Mutations at the interface of a nanobody and a mycobacterial cupin

The target was a Cupin 2 conserved barrel domain-containing protein from Mycobacterium, of which this sequence may represent a single domain: MHFQPDDIPSLTPDHGSGGMRSIRAGATNMEIGYSWCRTPVDTGPFYKGLPDDTCPCDHYGYVKSGSFRVIYTDGSQELIEDGSVYFIPKGHHFIYDEACELIEFNPHDQLQQLMQHFNVELAKVAEEGDVDSYKPKR

The binder was a nanobody of 117 residues, numbered here sequentially along the chain rather than by an antibody scheme. It started as: QVQLQESGGGLVQPGGSLRLSCAASGFTSSIRSERWYRQAPGEEREFVAFIKVRSGRINYADSVKGRFTISRDNGKNTLYLQMNSLKPEDTAVYFCVAVRNDGTISWGQGTQVTVSS

This is the structural model for those sequences.
């Protein structure tokens, strides 16, 4: 089986600033995903309320274009640029300083935990009208 | 350990040109790519351009494409940004960034570019 990015179901509302697409690979515990970001985003505020206020999902991936920074719990960081293959264990957040496209393979159970939290945070943003809280603060 | 020193900022009129330089020192053989970022007061940091050291591959932000040129003198470990057709919206502090083979990042202190009449 194979997928073109546009044929992968969206996990997020279609939005000009970015999005996530993902599909479970059969009955496995793996998701095949495509994510993009077109404007600067600091994902740190998104994870407030999760364990250690960090992402609960391991990421295995490839940077198709652009780059992103990974911020670890100890405050250390790395920049992962296009052409890189990567593994990022849970306990992180991302900062997008430039437009970026990722192909990711995520554990299904961990991605479900993240998306359950994301849906709660998205509902709060819609109720409060504060989309600017996720812009990078530099 | 990589240290970065920017230079070449200043005041320039709209339509003018400036050339920024960034000299790298320390473990410069570990540099995988170099980038320019900029930040205006009260604004988010913005990507400007990058160059990969080994392949020479280059990319630009849409806002500067056709006006700015990134280049690198590998013999001098010096990164350049030639900025032409400058506009008031290009006014910012410009930062040089080195990305090492392990993904660790070194930032320069920044150089001010001001475009006004």
């Amino acid at each position: 089986m194979h997928f073109q990015p546009d044929d992968i179901p969206s996990l997020t509302p279609d939005h000009g600033s970015g999005g996530m697409r993902s599909i479970r690979a059969g009955a496995t515990n793996m998701e095949i995903g495509y994510s993009w970001c077109r404007t600067p985003v600091d994902t740190g505020p998104f994870y407030k309320g999760l364990p250690d206020d960090t992402c609960p999902c391991d990421h295995y991936g490839y940077v198709k274009s652009g780059s992103f920074r990974v911020i670890y719990t100890d405050g250390s960081q790395e920049l992962i640029e296009d052409g890189s293959v990567y593994f990022i264990p849970k306990g992180h957040h991302f900062i997008y300083d430039e437009a970026c496209e990722l192909i990711e393979f995520n554990p299904h159970d961990q991605l479900q935990q993240l998306m359950q939290h994301f849906n709660v945070e998205l509902a709060k943003v819609a109720e409060e009208g504060d989309v600017d809280s996720y812009k990078p603060k530099r | 350990q990589v240290q970065l020193q920017e230079s070449g900022g200043g005041l320039v009129q709209p339509g003018g040109s400036l050339r920024l330089s960034c000299a790298a020192s320390g473990f410069t053989s570990s540099i995988r790519s170099e980038r320019w970022y900029r930040q205006a007061p009260g604004e988010e940091r913005e990507f400007v351009a990058f160059i990969k050291v080994r392949s020479g591959r280059i990319n630009y932000a849409d806002s500067v494409k056709g006006r700015f040129t990134i280049s690198r003198d590998n013999g001098k470990n010096t990164l350049y940004l030639q900025m032409n057709s400058l506009k008031p919206e290009d006014t910012a502090v410009y930062f040089c960034v080195a990305v090492r083979n392990d993904g660790t990042i070194s930032w320069g202190q920044g150089t001010q570019v001001t475009v006004s009449s």

The site on the target comprised strand residues S67, R69, Q77, E78, L79, E81 and A99, together with loop residues including G66, D82, D97 and E98. It was largely acidic, with a hydrophobic spot at L79 and the basic R38, K135 and R138 nearby. Nothing was tested at the bench: all structures and all effects on binding were computational predictions. Each design was made from, and compared with, the best so far, called the current lead.

The first design carried R57G in CDR2, where the arginine had formed a salt bridge with the target's D82. Predicted affinity fell, and the starting sequence remained the current lead. The variant could not be placed on the target with confidence. Glycine has no side chain to offer D82 and also loosens the backbone, either of which may have contributed.

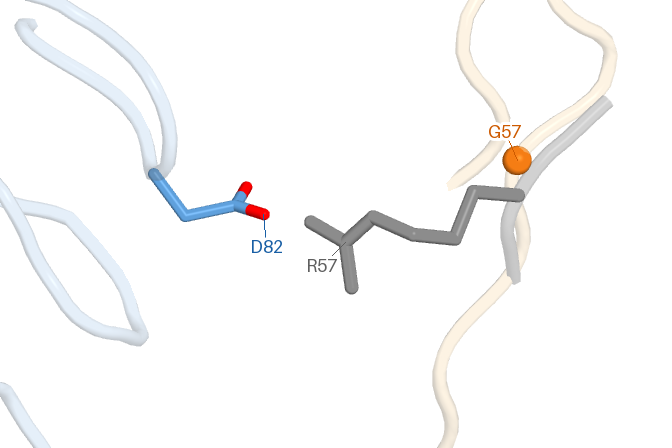
R57G beside target D82, with the old side chain in gray, the new one in orange and target residues in blue. Here and below, any dashes link polar atoms that lie close in one sampled model; some don't hold up in repeat predictions, and the text doesn't count them.

F50A, also in CDR2, replaced a phenylalanine that only grazed the target's D82 and E98. The mutation was predicted to improve binding and was carried forward. A50 made no steady contact, while binder Y37 lost its packing on D97 and binder K52 its hydrogen bond to the D82 backbone. These losses did not explain the gain, though a bulky nonpolar ring may have been a poor neighbour for two carboxylates.

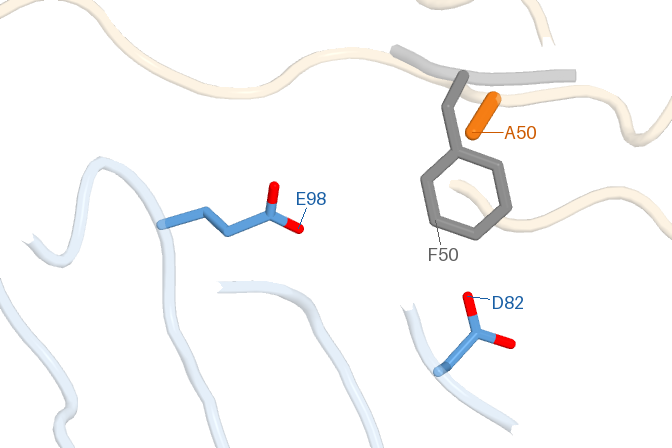
F50A with target D82 and E98.

In CDR3, I105M altered a residue that rested against the target's L79. Predicted affinity rose, and this design became the current lead. The methionine kept the L79 contact and also packed on the target's R69, probably because an unbranched, flexible chain could reach both.

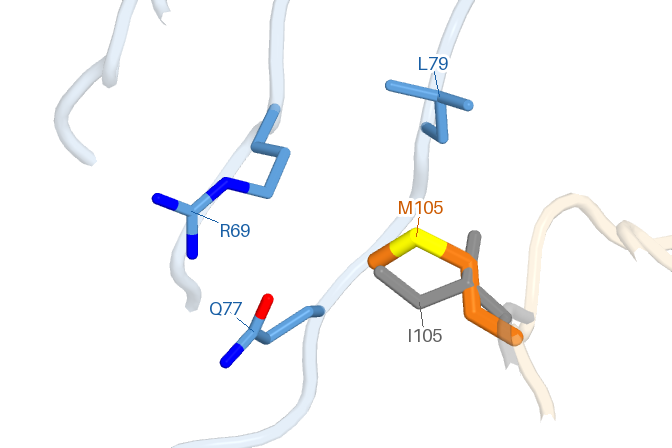
I105M with target R69, Q77 and L79.

G103S added a side chain to a CDR3 glycine whose backbone was hydrogen-bonded to that of the target's L79. It was predicted to impair binding and was discarded. The serine preserved that bond and packed on the target's E78, and binder E44 gained contact with P40, but binder R32 lost its hydrogen bond to the L79 backbone. Even a small side chain may have disturbed the close approach of the two main chains.

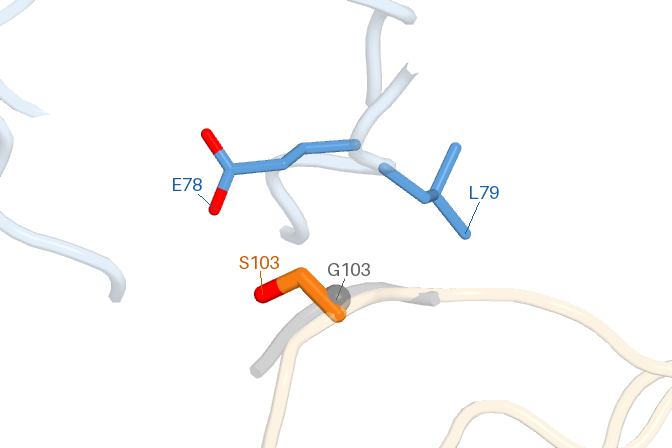
G103S with target E78 and L79.

The next design introduced S33R in CDR1, where the serine had made a hydrogen bond to the target's E81. Predicted affinity rose, and the mutation was retained. The arginine formed salt bridges with E81, D82 and E98, packed on S67 and hydrogen-bonded to the G66 backbone. The nanobody also shifted on the target. Its R35 left L79 and E81 to pack on E98, and its K52 lost a salt bridge with D82, while its Y37 bonded to the D97 backbone and its F47 reached A99. A long, positive side chain apparently suited an acidic cluster that serine could meet only at one edge.

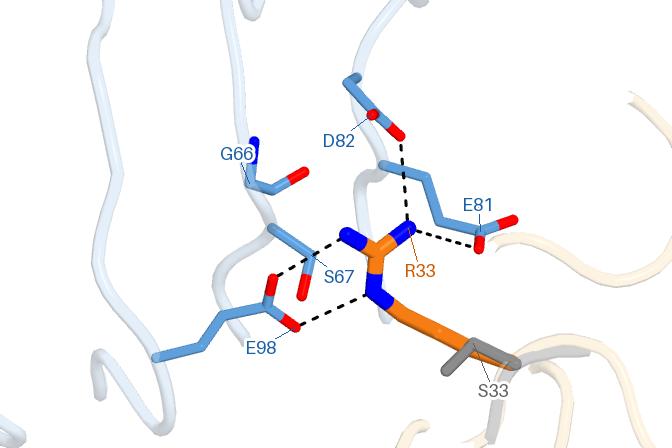
S33R with target G66, S67, E81, D82 and E98, the two binders overlaid.

R33S and N101F were then combined, removing that arginine from the acidic cluster and replacing a CDR3 asparagine that lightly brushed the target's L79. The pair was predicted to impair binding and was not kept. S33 had only its hydrogen bond to E81, F101 found no steady partner, and the nanobody shifted back to its earlier contacts. The reversion could plausibly account for the decline, leaving the effect of N101F unresolved.

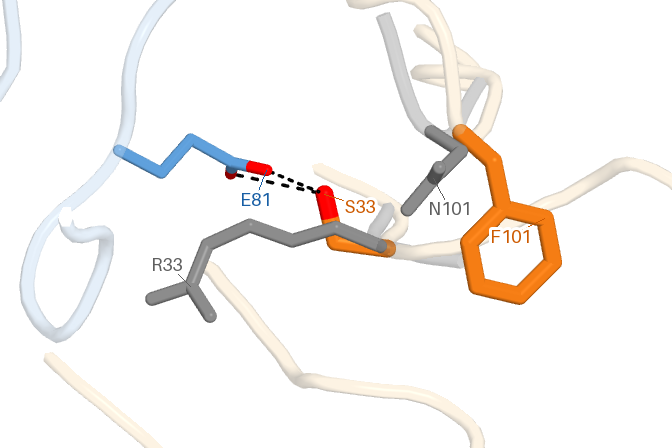
R33S and N101F with target E81, the two binders overlaid.

K52R exchanged one basic residue for another in CDR2, at a lysine that packed on the target's E81 and hydrogen-bonded to the D82 backbone. Predicted affinity fell sharply, and the lysine stayed. No reliable model of the complex emerged. Since the charge was conserved, the broader guanidinium group may have fitted poorly where the compact amine had sat.

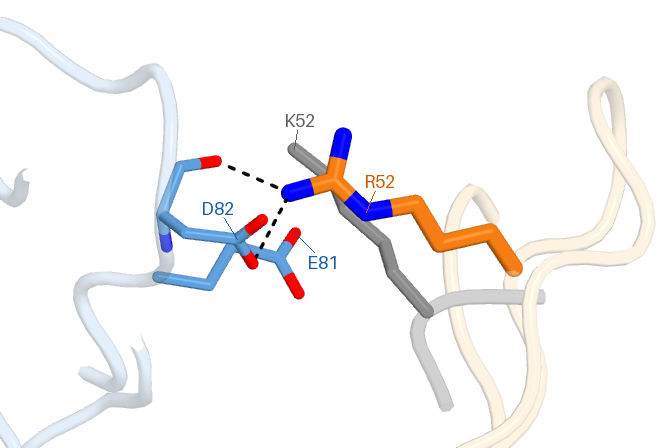
K52R with target E81 and D82.

The opposite exchange, R32K, was made in CDR1, where the arginine by then had only marginal contact with the target's E81. It was predicted to impair binding severely and was rejected. The binding orientation became uncertain, which so faint a contact did not explain. R32 may have helped to shape its own loop.

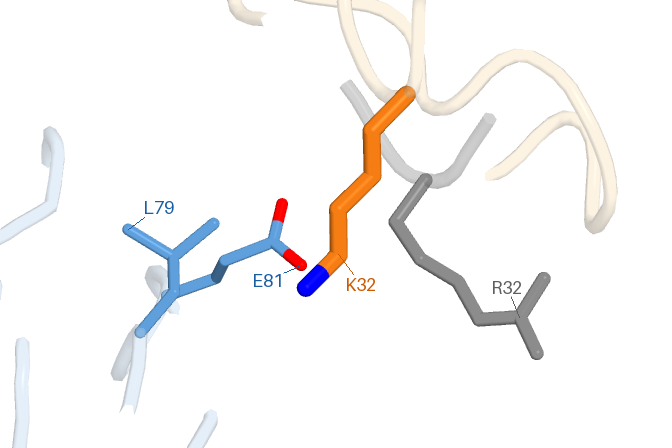
R32K with target L79 and E81.

R33A shortened to a methyl group the arginine that engaged the target's G66, S67, E81, D82 and E98. Predicted affinity fell steeply, leaving the current lead unchanged, and no dependable placement was found. Alanine could supply neither the salt bridges of arginine nor the hydrogen bond of serine, consistent with a need for a polar, preferably positive, group here.

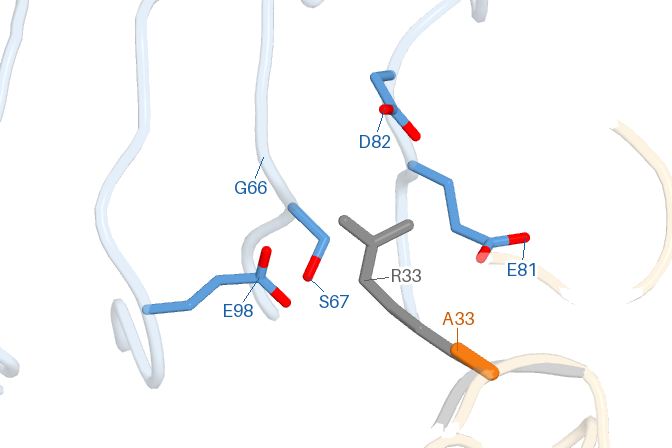
R33A overlaid on the current lead, with target G66, S67, E81, D82 and E98.

R57N returned to the CDR2 arginine, which now bonded to the backbone of the target's K64 as well as packing and pairing with D82. Predicted affinity was essentially unchanged, and the mutation was not adopted at this point. The asparagine retained a hydrogen bond to D82. A polar contact therefore seemed sufficient without the charge, whereas glycine, tried in an earlier background, had offered neither.

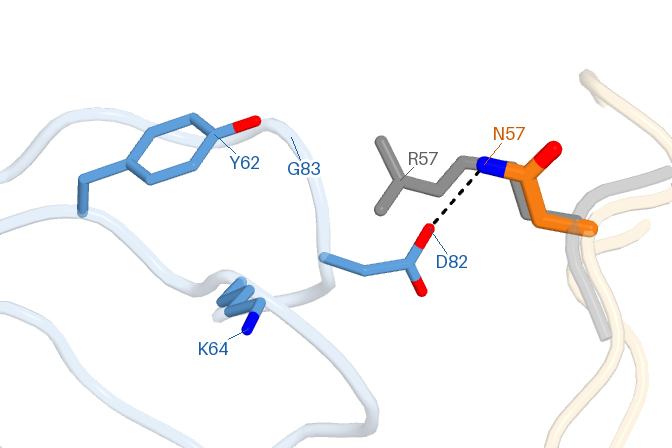
R57N with target Y62, K64, D82 and G83.

Another design enlarged two binder residues through A50R and M105W. The alanine had scarcely reached the target's E98, and the methionine, since the shift, had lain against D97. A large fall in predicted affinity ruled the pair out, and its position on the target was uncertain. Either side chain might have crowded the interface, but their effects could not be separated.

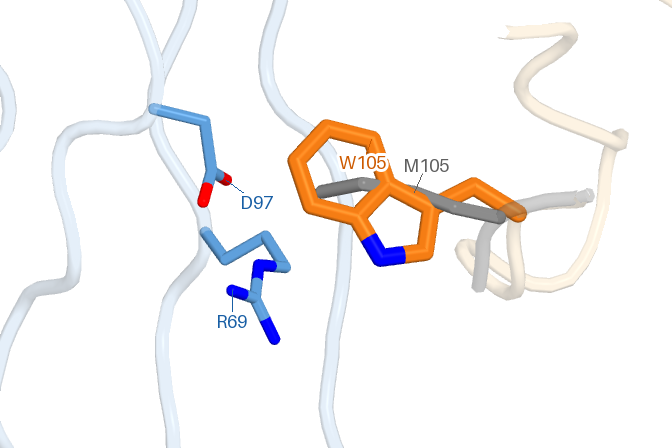
M105W overlaid on the current lead, with target R69 and D97.

N59F in CDR2 was paired with D102N in CDR3. N59 had packed on the target's G66 and hydrogen-bonded to E98 and the A99 backbone, while D102 had bonded to Q77 through its own backbone. Together they were predicted to impair binding greatly, and both were dropped. No trustworthy complex was obtained. Phenylalanine could not reproduce the hydrogen bonds of N59, but the lost charge at position 102 might also have mattered.

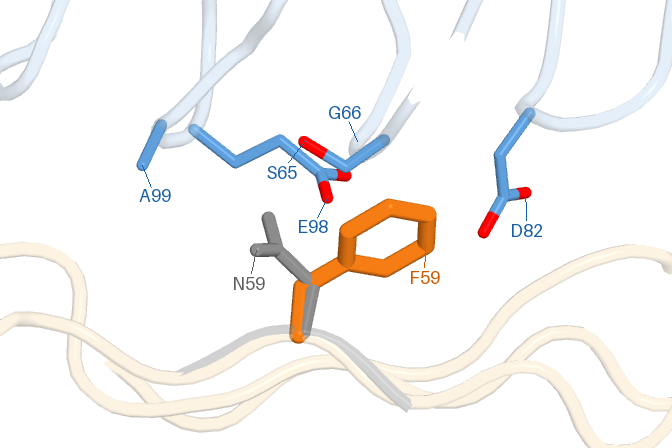
N59F overlaid on the current lead, with target S65, G66, D82, E98 and A99.

D102F changed that aspartate alone, again at the backbone contact with the target's Q77. Predicted affinity fell markedly, so D102 was kept. The variant lacked a well-defined binding mode. A backbone bond need not depend on the side chain, so the aspartate may instead have supported the CDR3 turn, or the ring may have been too bulky.

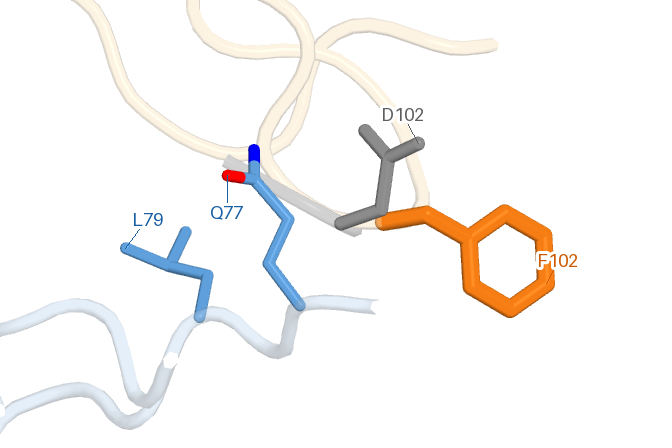
D102F overlaid on the current lead, with target Q77 and L79.

R57N was then combined with I58T, replacing the arginine that met the target's K64 and D82 and an adjacent isoleucine with no steady target contact. This design was predicted to improve binding and became the current lead. N57 again hydrogen-bonded to D82, while T58 made no lasting contact. Because R57N alone had been neutral, the gain appeared to come from I58T, at least alongside N57. The contacts did not explain it, although an indirect effect on CDR2 was possible.

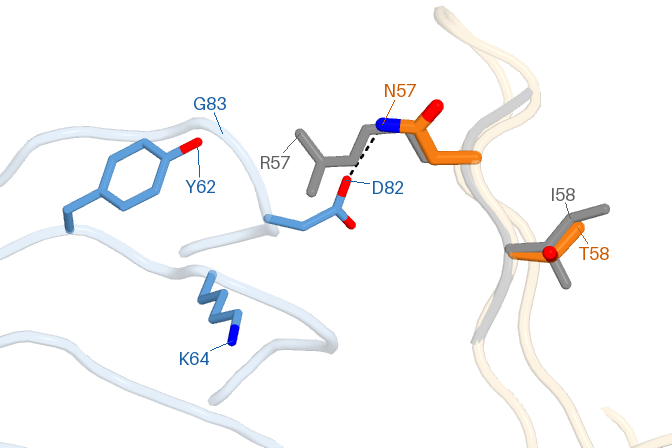
R57N and I58T with target Y62, K64, D82 and G83.

K52H replaced the lysine that still lay on the target's E81 and bonded to the D82 backbone. Predicted affinity fell, and the mutation was set aside. The histidine packed on and hydrogen-bonded to E81 but missed D82. Binder R33 and N101 also lost their bonds to the backbones of G66 and L79, respectively, although binder E44 was no longer close to the like-charged D132. Taken with K52R, this suggested that the position needed the reach and slender shape of lysine.

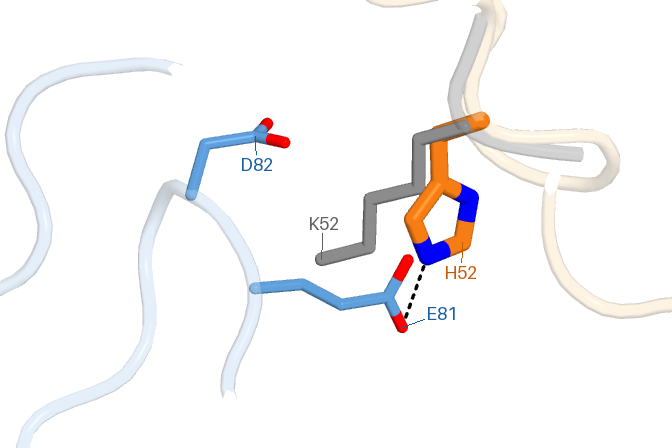
K52H with target E81 and D82.

The best design overall carried S33R, F50A, R57N, I58T and I105M. Its predicted affinity was far above that of the starting nanobody, and its interface was modelled with confidence. Its sequence was: QVQLQESGGGLVQPGGSLRLSCAASGFTSSIRRERWYRQAPGEEREFVAAIKVRSGNTNYADSVKGRFTISRDNGKNTLYLQMNSLKPEDTAVYFCVAVRNDGTMSWGQGTQVTVSS

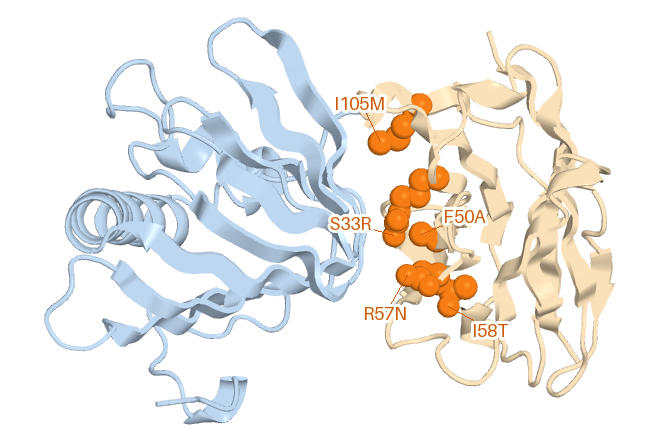
The final complex, with the target in pale blue, the binder in pale orange and the mutated side chains as orange spheres.

The predictions favored a binder that met the target's E81, D82 and E98 with arginine at position 33 and lysine specifically at 52, supported by R35 and by hydrogen-bonding side chains such as N57 and N59. They favored alanine over phenylalanine at 50, methionine over isoleucine at 105, and threonine at 58 beside N57. In the final model, CDR3 held the target's Q77 to L79 segment through V99 packing and backbone bonds from N101 and D102, while framework Y37, F47 and W107 and the salt bridges of E44 and D62 extended the interface. The predictions argued against stripping the polar side chains from 33 or 57, adding a side chain at 103, placing a ring at 102, or assuming that arginine and lysine were interchangeable at 32 or 52.